# Reading a nanobody interface with a BrnT family toxin

The starting design is a 120-residue nanobody, modelled with all three of its binding loops (CDRs) against a BrnT family toxin from Bacillaceae. Every verdict on binding here comes from a computed assessment of a predicted structure, and nothing is measured.

Target sequence: MFDWDRGNIEHIFQHDISPQEAEEAFYDPDRSIHHAHSGNRKIIGMTEDGRLLAIIYTKREKKIRPITGWDATETERKSYNRKRRQ

Starting design: QVQLQESGGGSVQAGGSLRLSCVASGSTFRNLLVDWYRQAPGKQRELVAGITTDGETRYGDFVKGRFTISRDNAKNTVYLQMDSLKPEDTAVYYCAAEDQDSLDLGYDYWGHGTQVTVSS

This is the structural model for those sequences.
């Protein structure tokens, strides 16, 4: 399902996001998927505690590999809320 | 779940054009993010173009304005218009899709591929 190793675990923690929070964002049924740089994709998804995250990911060995993330920007949050309203 | 079928491949001389189609079935087409990939013998598969559910497009660096991706939600089809073709574009072209609403997180559906051959 998810491809975690020492490298991306350390990297995501540097952005104050735990692997668990990143996974919760993917499980958000209202998540949206967008293009990111270098052929990667980005989700915008909400954790179980209500934190809205942007997570950059790729796929490796048919697993989701989270790379980095941040708390959703104002623009990303407005886009997320607009989609849910529709 | 989602089934993808490519068509429109074939042989063409350098400088020519082809239009590939990727027809989707088995899911709500408007929820699909669709990418085109290509793979030449002995080479790794590479991204050619992609289109999101809301129509944002992207292209591989080698495309250099020669290809255009588009979607027609009424026909459940994504197109790849390929102009100014070069022998280096010879490959099997695949469409792949991710369903934004699918419970199979991050799962990609793949077509069987269509051959494009460009002769000098």
């Amino acid at each position: 399902m998810f491809d975690w190793d020492r490298g991306n675990i350390e990297h995501i923690f540097q952005h104050d996001i735990s692997p668990q929070e990143a996974e919760e964002a993917f499980y958000d049924p209202d998540r949206s998927i967008h293009h990111a740089h270098s052929g990667n994709r980005k989700i915008i998804g909400m954790t179980e505690d209500g934190r809205l995250l942007a997570i950059i990911y790729t796929k490796r060995e048919k697993k989701i590999r989270p790379i980095t993330g941040w708390d959703a920007t104002e623009t990303e949050r407005k886009s997320y809320n607009r989609k849910r309203r529709q | 779940q989602v089934q993808l079928q490519e068509s429109g491949g074939g042989s063409v001389q350098a400088g020519g054009s082809l239009r590939l189609s990727c027809v989707a079935s088995g899911s709500t087409f408007r929820n699909l993010l669709v990418d085109w990939y290509r793979q030449a013998p002995g080479k790794q598969r590479e991204l050619v173009a992609g289109i999101t559910t809301d129509g944002e497009t992207r292209y591989g660096d080698f495309v250099k304005g020669r290809f255009t991706i588009s979607r027609d939600n009424a026909k459940n089809t994504v197109y790849l218009q390929m102009d100014s073709l070069k022998p280096e574009d010879t490959a099997v072209y695949y469409c792949a899709a991710e369903d934004q609403d699918s419970l199979d997180l991050g799962y990609d559906y793949w077509g069987h591929g269509t051959q494009v051959t460009v002769s000098s």

Residues are numbered sequentially along each chain, not by an antibody scheme.

In CDR1, the binder's L33 rests on target I33, and its D35 forms a salt bridge with target R41. In CDR2, T52, E56 and R58 gather around target H35. CDR3 pairs the acidic E98 and D108 with target R41 and K59, lays Q100 along a target strand, and sets L105 against the target's aromatic F26 and Y27.

## CDR3 at the aromatic patch and target K59

Trial 1. Is L105Q in the binder likely to strengthen binding?

Result: No, it probably weakens it. Leucine lies against the rings of target F26 and Y27, whereas the glutamine variant has no reliable predicted placement. A polar amide is presumably a poor match for this greasy surface. The starting design remains the running best.

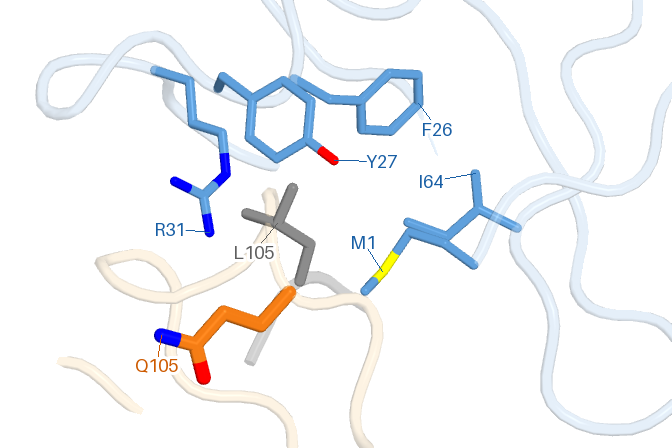
L105Q laid onto the earlier pose near target F26 and Y27, with the old side chain in gray, the new one in orange and target residues in blue. In every panel, a dashed line is a polar contact in that particular model; the discussion ignores those that don't recur across predictions.

Trial 2. What is the predicted verdict on G106L: tighter, looser or the same binding?

Result: Looser, by prediction. The backbone of this CDR3 glycine hydrogen-bonds to target K59. With leucine there, the binding position becomes uncertain, perhaps because the loop needs glycine's small size or its unusual backbone freedom. G106 stays.

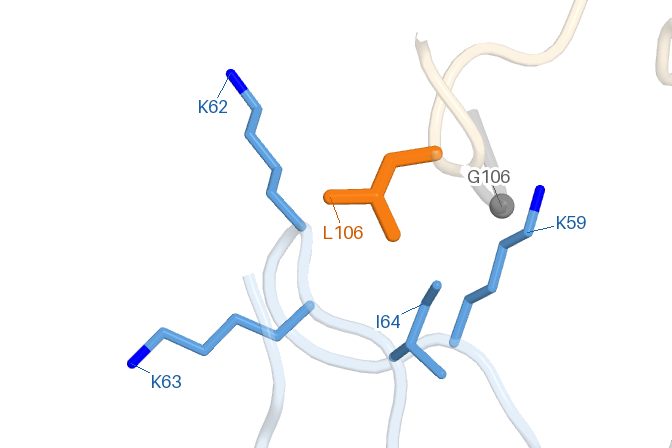
G106L beside target K59, K62, K63 and I64.

Trial 3. Is the D108E variant expected to be a weaker or stronger partner for the target?

Result: Apparently neither, as modelled. The CDR3 aspartate forms salt bridges with target R41 and K59, while the longer glutamate holds only K59. Binder E98 also loses its packing on target I33, and binder G106 its bond to target K59. Keeping the negative charge may be what makes these losses tolerable. The running best retains D108.

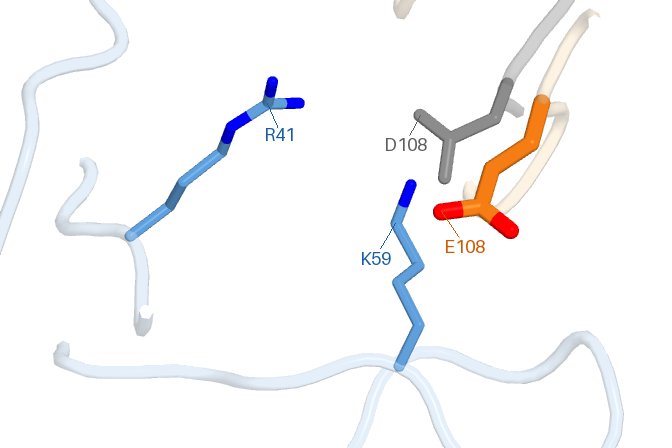
D108E with target R41 and K59.

Trial 4. Would you keep the L105D variant or drop it?

Result: Drop it; predicted binding suffers. Leucine's contact with target F26 and Y27 gives way to a complex that cannot be modelled with confidence. Aspartate is short and charged, and stripping water from it beside aromatic rings is probably costly.

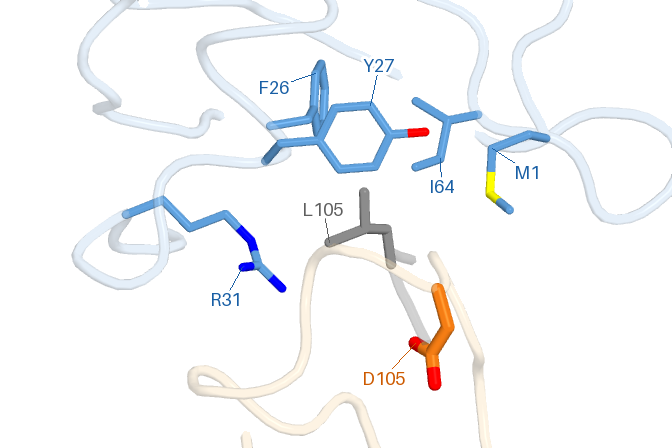
L105D laid onto the earlier pose near target F26, Y27, R31 and I64.

Trial 5. Is L105R predicted to favour or disfavour binding?

Result: It disfavours binding in the model. Arginine can stack on aromatic rings, yet no dependable pose emerges when it replaces the leucine on target F26 and Y27. Together with glutamine and aspartate, it suggests that this patch prefers a nonpolar partner. The running best is unchanged.

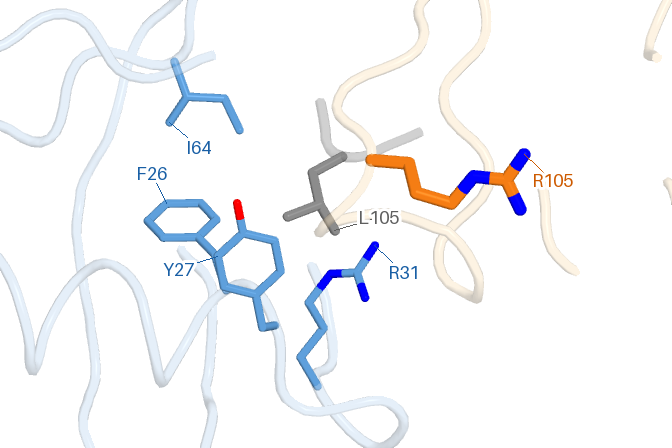
L105R overlaid on the earlier pose beside target F26, Y27, R31 and I64.

Trial 6. Is L105P likely to strengthen binding?

Result: Yes, likely. Proline sits against target F26 and Y27 just as leucine does, so the contacts alone do not explain the gain. Its ring is nonpolar and restricts the backbone, which may hold CDR3 in a useful shape. L105P enters the running best.

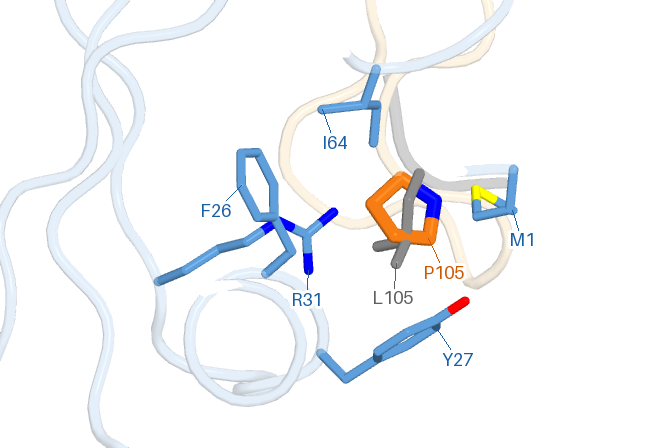
L105P with target F26, Y27, R31 and I64.

Trial 7. With P105 in place, should we expect tighter, looser or the same binding from G106A?

Result: Looser, the model says. Glycine's backbone bonds to target K59, and adding just a methyl group leaves the binder without a trustworthy placement. Since alanine and leucine both fare worse, the loop may tolerate no side chain here. Glycine is kept.

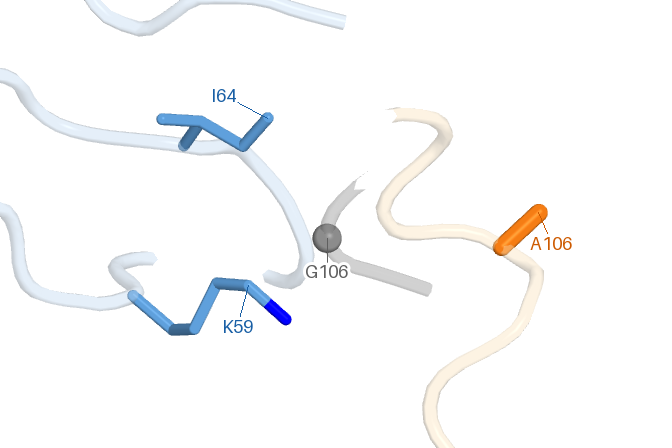
G106A laid onto the earlier pose near target K59 and I64.

## CDR2 beside target H35

Trial 8. Is the G50S variant modelled as a weaker or stronger partner?

Result: Much weaker, it appears from the prediction. Binder G50 only grazes target H35, yet the serine variant has no convincing docked position. So faint a contact does not explain so large an effect; the added side chain might crowd neighbours within the nanobody. G50 stays.

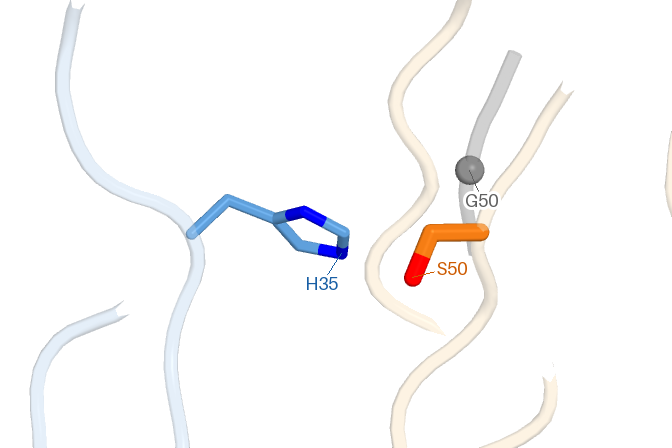
G50S next to target H35.

## CDR3 along the target's loop and neighbouring surfaces

Trial 9. Would you keep or drop D101K?

Result: Keep it; predicted binding improves. Aspartate makes only glancing contact with target R31 and K83. Lysine forms a salt bridge with target D30 and a hydrogen bond to the backbone of target P29, while binder Q100 regains packing on target S32. The longer, positive side chain seems to reach partners in this loop that an acid cannot use. The running best now carries L105P and D101K.

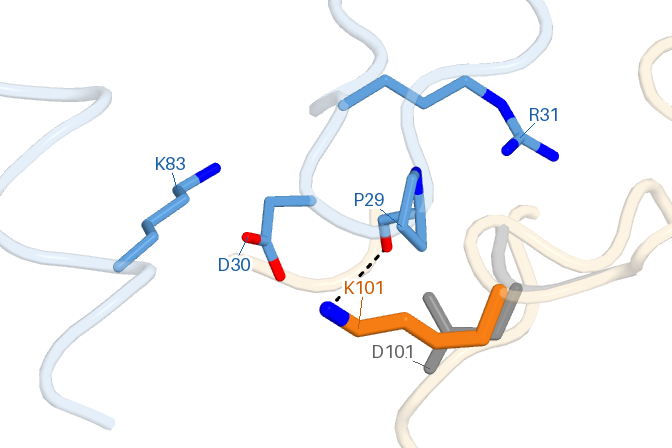
D101K among target P29, D30, R31 and K83.

Trial 10. Does L103R favour or disfavour binding in the model?

Result: It favours predicted binding. Leucine and arginine both merely brush target Y27, so the contacts offer no explanation. An exposed loop position may simply suit a charged residue better than a greasy one. L103R is carried forward.

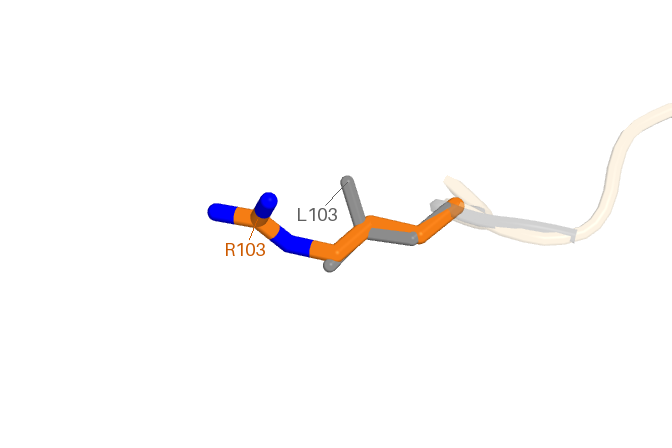
L103R, with no target residue close enough to be drawn.

Trial 11. Is Q100Y likely to tighten binding?

Result: No, it probably weakens it greatly. Glutamine lies along target S32 and I33, hydrogen-bonds to the backbone of I33, and uses its own backbone to bond to target R31. The tyrosine variant cannot be placed reliably. A bulky ring presumably cannot reproduce the way a slim amide pairs with the strand, and Q100 is retained.

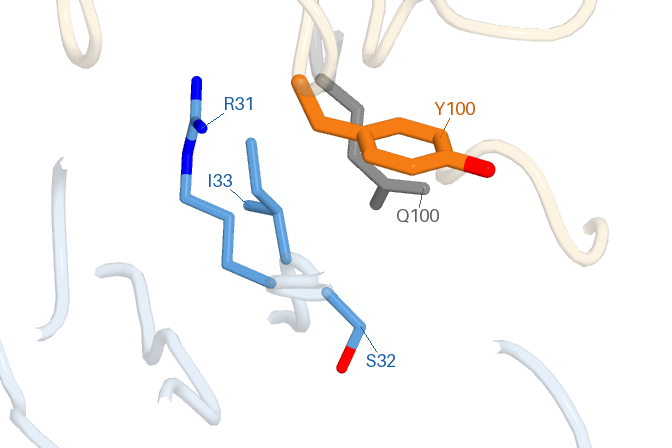
Q100Y beside target R31, S32 and I33.

Trial 12. What is the computed verdict on P105F: tighter, looser or the same?

Result: Far looser, as computed. In the running best, proline touches target F26, Y27 and I64. Phenylalanine keeps these and adds target R31, so lost contacts are not the explanation. The large ring may fit awkwardly, or the loop may miss proline's stiffness. Being nonpolar is evidently not enough, and P105 stays.

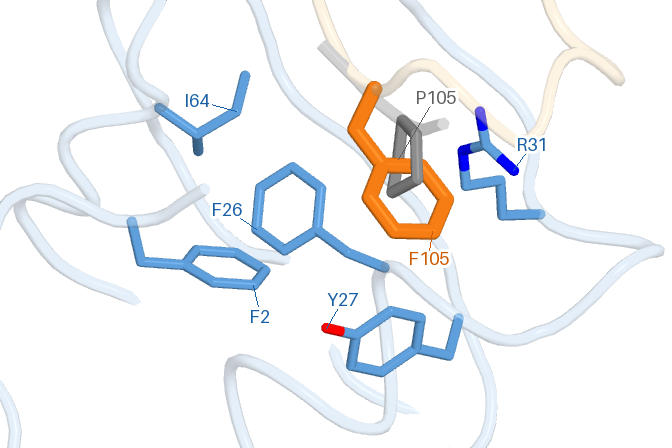
P105F with target F2, F26, Y27, R31 and I64.

## Around target I33 and R41

Trial 13. Is E98I predicted to make a weaker or stronger partner?

Result: Much weaker, it appears in the model. This CDR3 glutamate rests on target I33, forms salt bridges with target R41 and K59, and hydrogen-bonds to target Y57. Isoleucine scarcely reaches I33 and R41, and binder L33 loses its packing on R41 too. The likely cost is taking an acid away from a basic patch. E98 is kept.

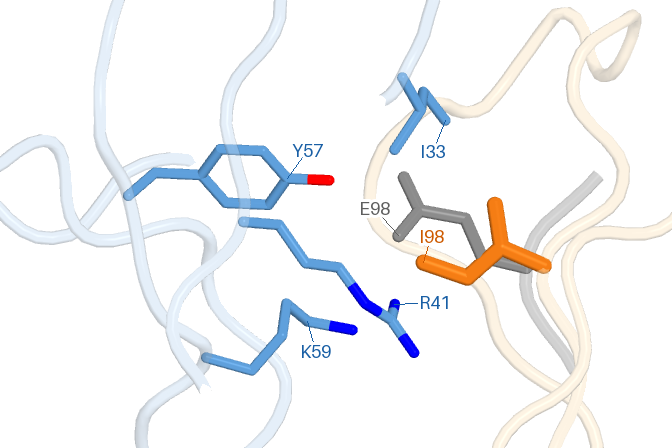
E98I with target I33, R41, Y57 and K59.

Trial 14. Would you keep the neighbouring substitution D99G or drop it?

Result: Drop it; modelled binding suffers. Aspartate hardly meets target R31, whereas glycine bonds to it through the backbone. Binder D108 also recovers its salt bridge with target R41, which the running best lacks. These gains do not account for the outcome, though glycine could make CDR3 too floppy.

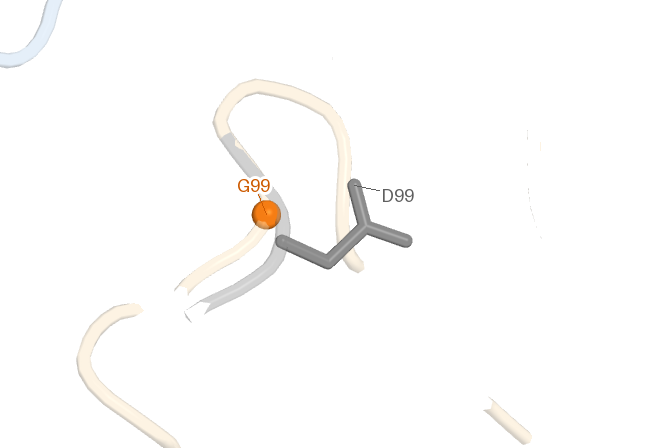
D99G, with no target residue near enough to appear.

Trial 15. Is L33E expected to favour or disfavour binding?

Result: It strongly disfavours predicted binding. The CDR1 leucine leans on target I33 and R41, while the glutamate variant yields no settled pose. Although an acid could in principle pair with R41, it probably spoils the nonpolar contact and may repel the binder's own D35 and E98. The running best stands.

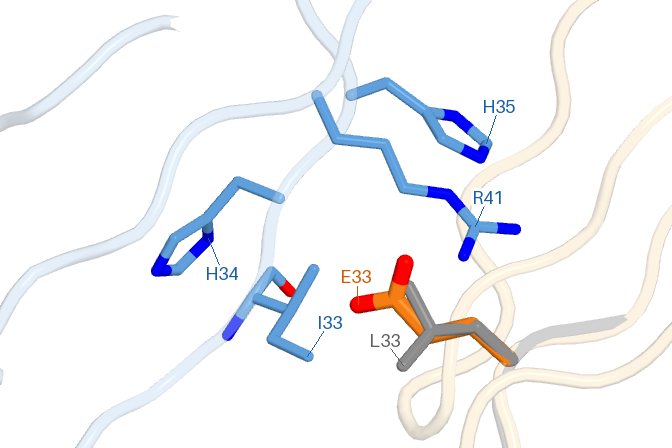
L33E laid onto the earlier pose near target I33, H34, H35 and R41.

Trial 16. Is L33V likely to strengthen binding?

Result: Yes, that is the prediction. Valine keeps leucine's contact with target I33 but no longer presses on target R41, which regains its salt bridge with binder D108. Binder R58 loses a hydrogen bond to target H35. A smaller nonpolar side chain may leave R41 room to meet its acidic partners. L33V joins the running best.

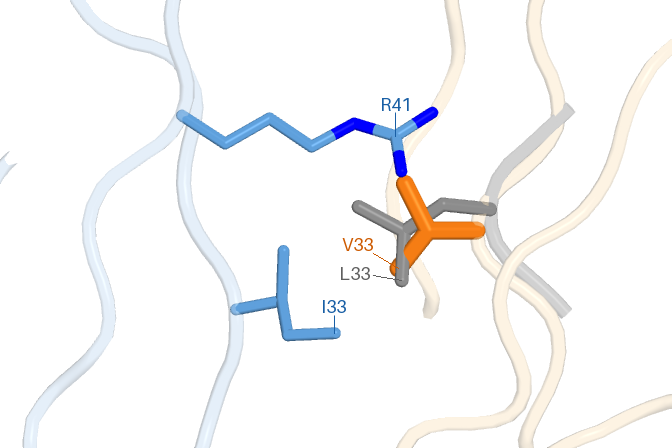
L33V with target I33 and R41.

Trial 17. Should E98H give tighter, looser or the same predicted binding?

Result: Far looser, by prediction. Glutamate's links to target R41, Y57 and K59 vanish, and histidine only skims target R31 and I33. Binder D108 loses its bridge to target R41 and binder R58 comes off target G39, although binder E56 gains a bond to the backbone of target H35. Like isoleucine, a mostly neutral histidine seems unable to replace the negative charge. E98 stays.

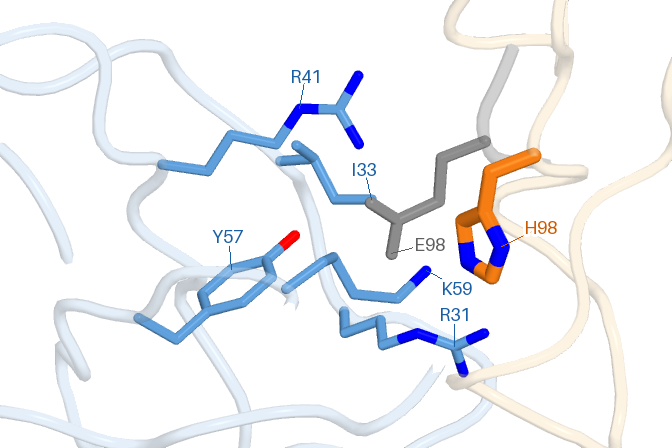
E98H among target R31, I33, R41, Y57 and K59.

## The loop at target P29 and D30

Trial 18. Is the K101Y variant expected to be a weaker or stronger partner?

Result: Much weaker, the prediction suggests. Lysine's salt bridge with target D30 and its bond to the backbone of target P29 both disappear, leaving tyrosine in marginal contact with target P29 and R31. As with the original aspartate, the missing feature is probably a positive charge on a long side chain. K101 is kept.

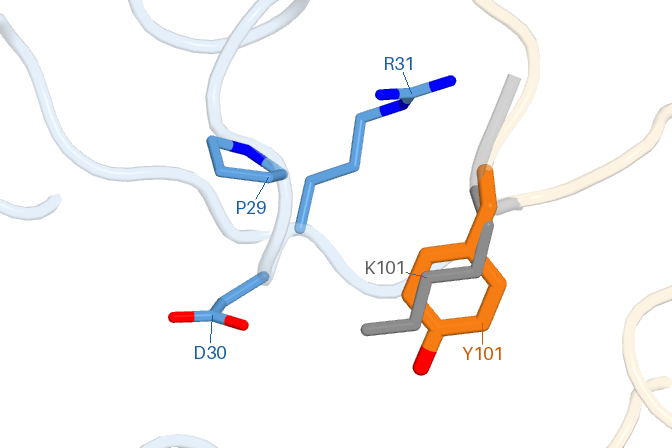
K101Y beside target P29, D30 and R31.

## What this target wants from a binder

The overall best design comes from trial 16 and combines L33V, D101K, L103R and L105P. Its predicted binding is far better than that of the starting design, and its interface is modelled with confidence.

Final design: QVQLQESGGGSVQAGGSLRLSCVASGSTFRNLVVDWYRQAPGKQRELVAGITTDGETRYGDFVKGRFTISRDNAKNTVYLQMDSLKPEDTAVYYCAAEDQKSRDPGYDYWGHGTQVTVSS

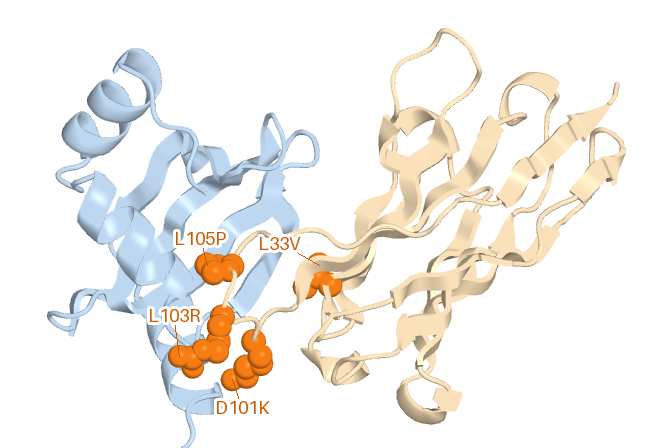
The whole final complex, with the target in pale blue, the binder in pale orange and the side chains that differ from the start as orange spheres.

The predictions favour acids facing target R41 and K59, above all the binder's E98, supported by its D35 and by aspartate or glutamate at 108. Along the target stretch from P29 to I33, they favour lysine at binder position 101 to meet the acidic loop, and glutamine at 100 to bond with the strand's backbone. Compact nonpolar side chains do best on the greasy spots: valine at binder position 33 against target I33, and proline at 105 against target F26 and Y27. Arginine is preferred to leucine at binder position 103, for reasons the contacts do not reveal.

On the binder, the predictions argue against polar or charged residues or phenylalanine at 105, an acid at 33, tyrosine at 100 or 101, and losing the charge at 98. They also favour leaving G50, D99 and G106 alone, since even a residue with little side-chain contact may help shape the surface that meets the target.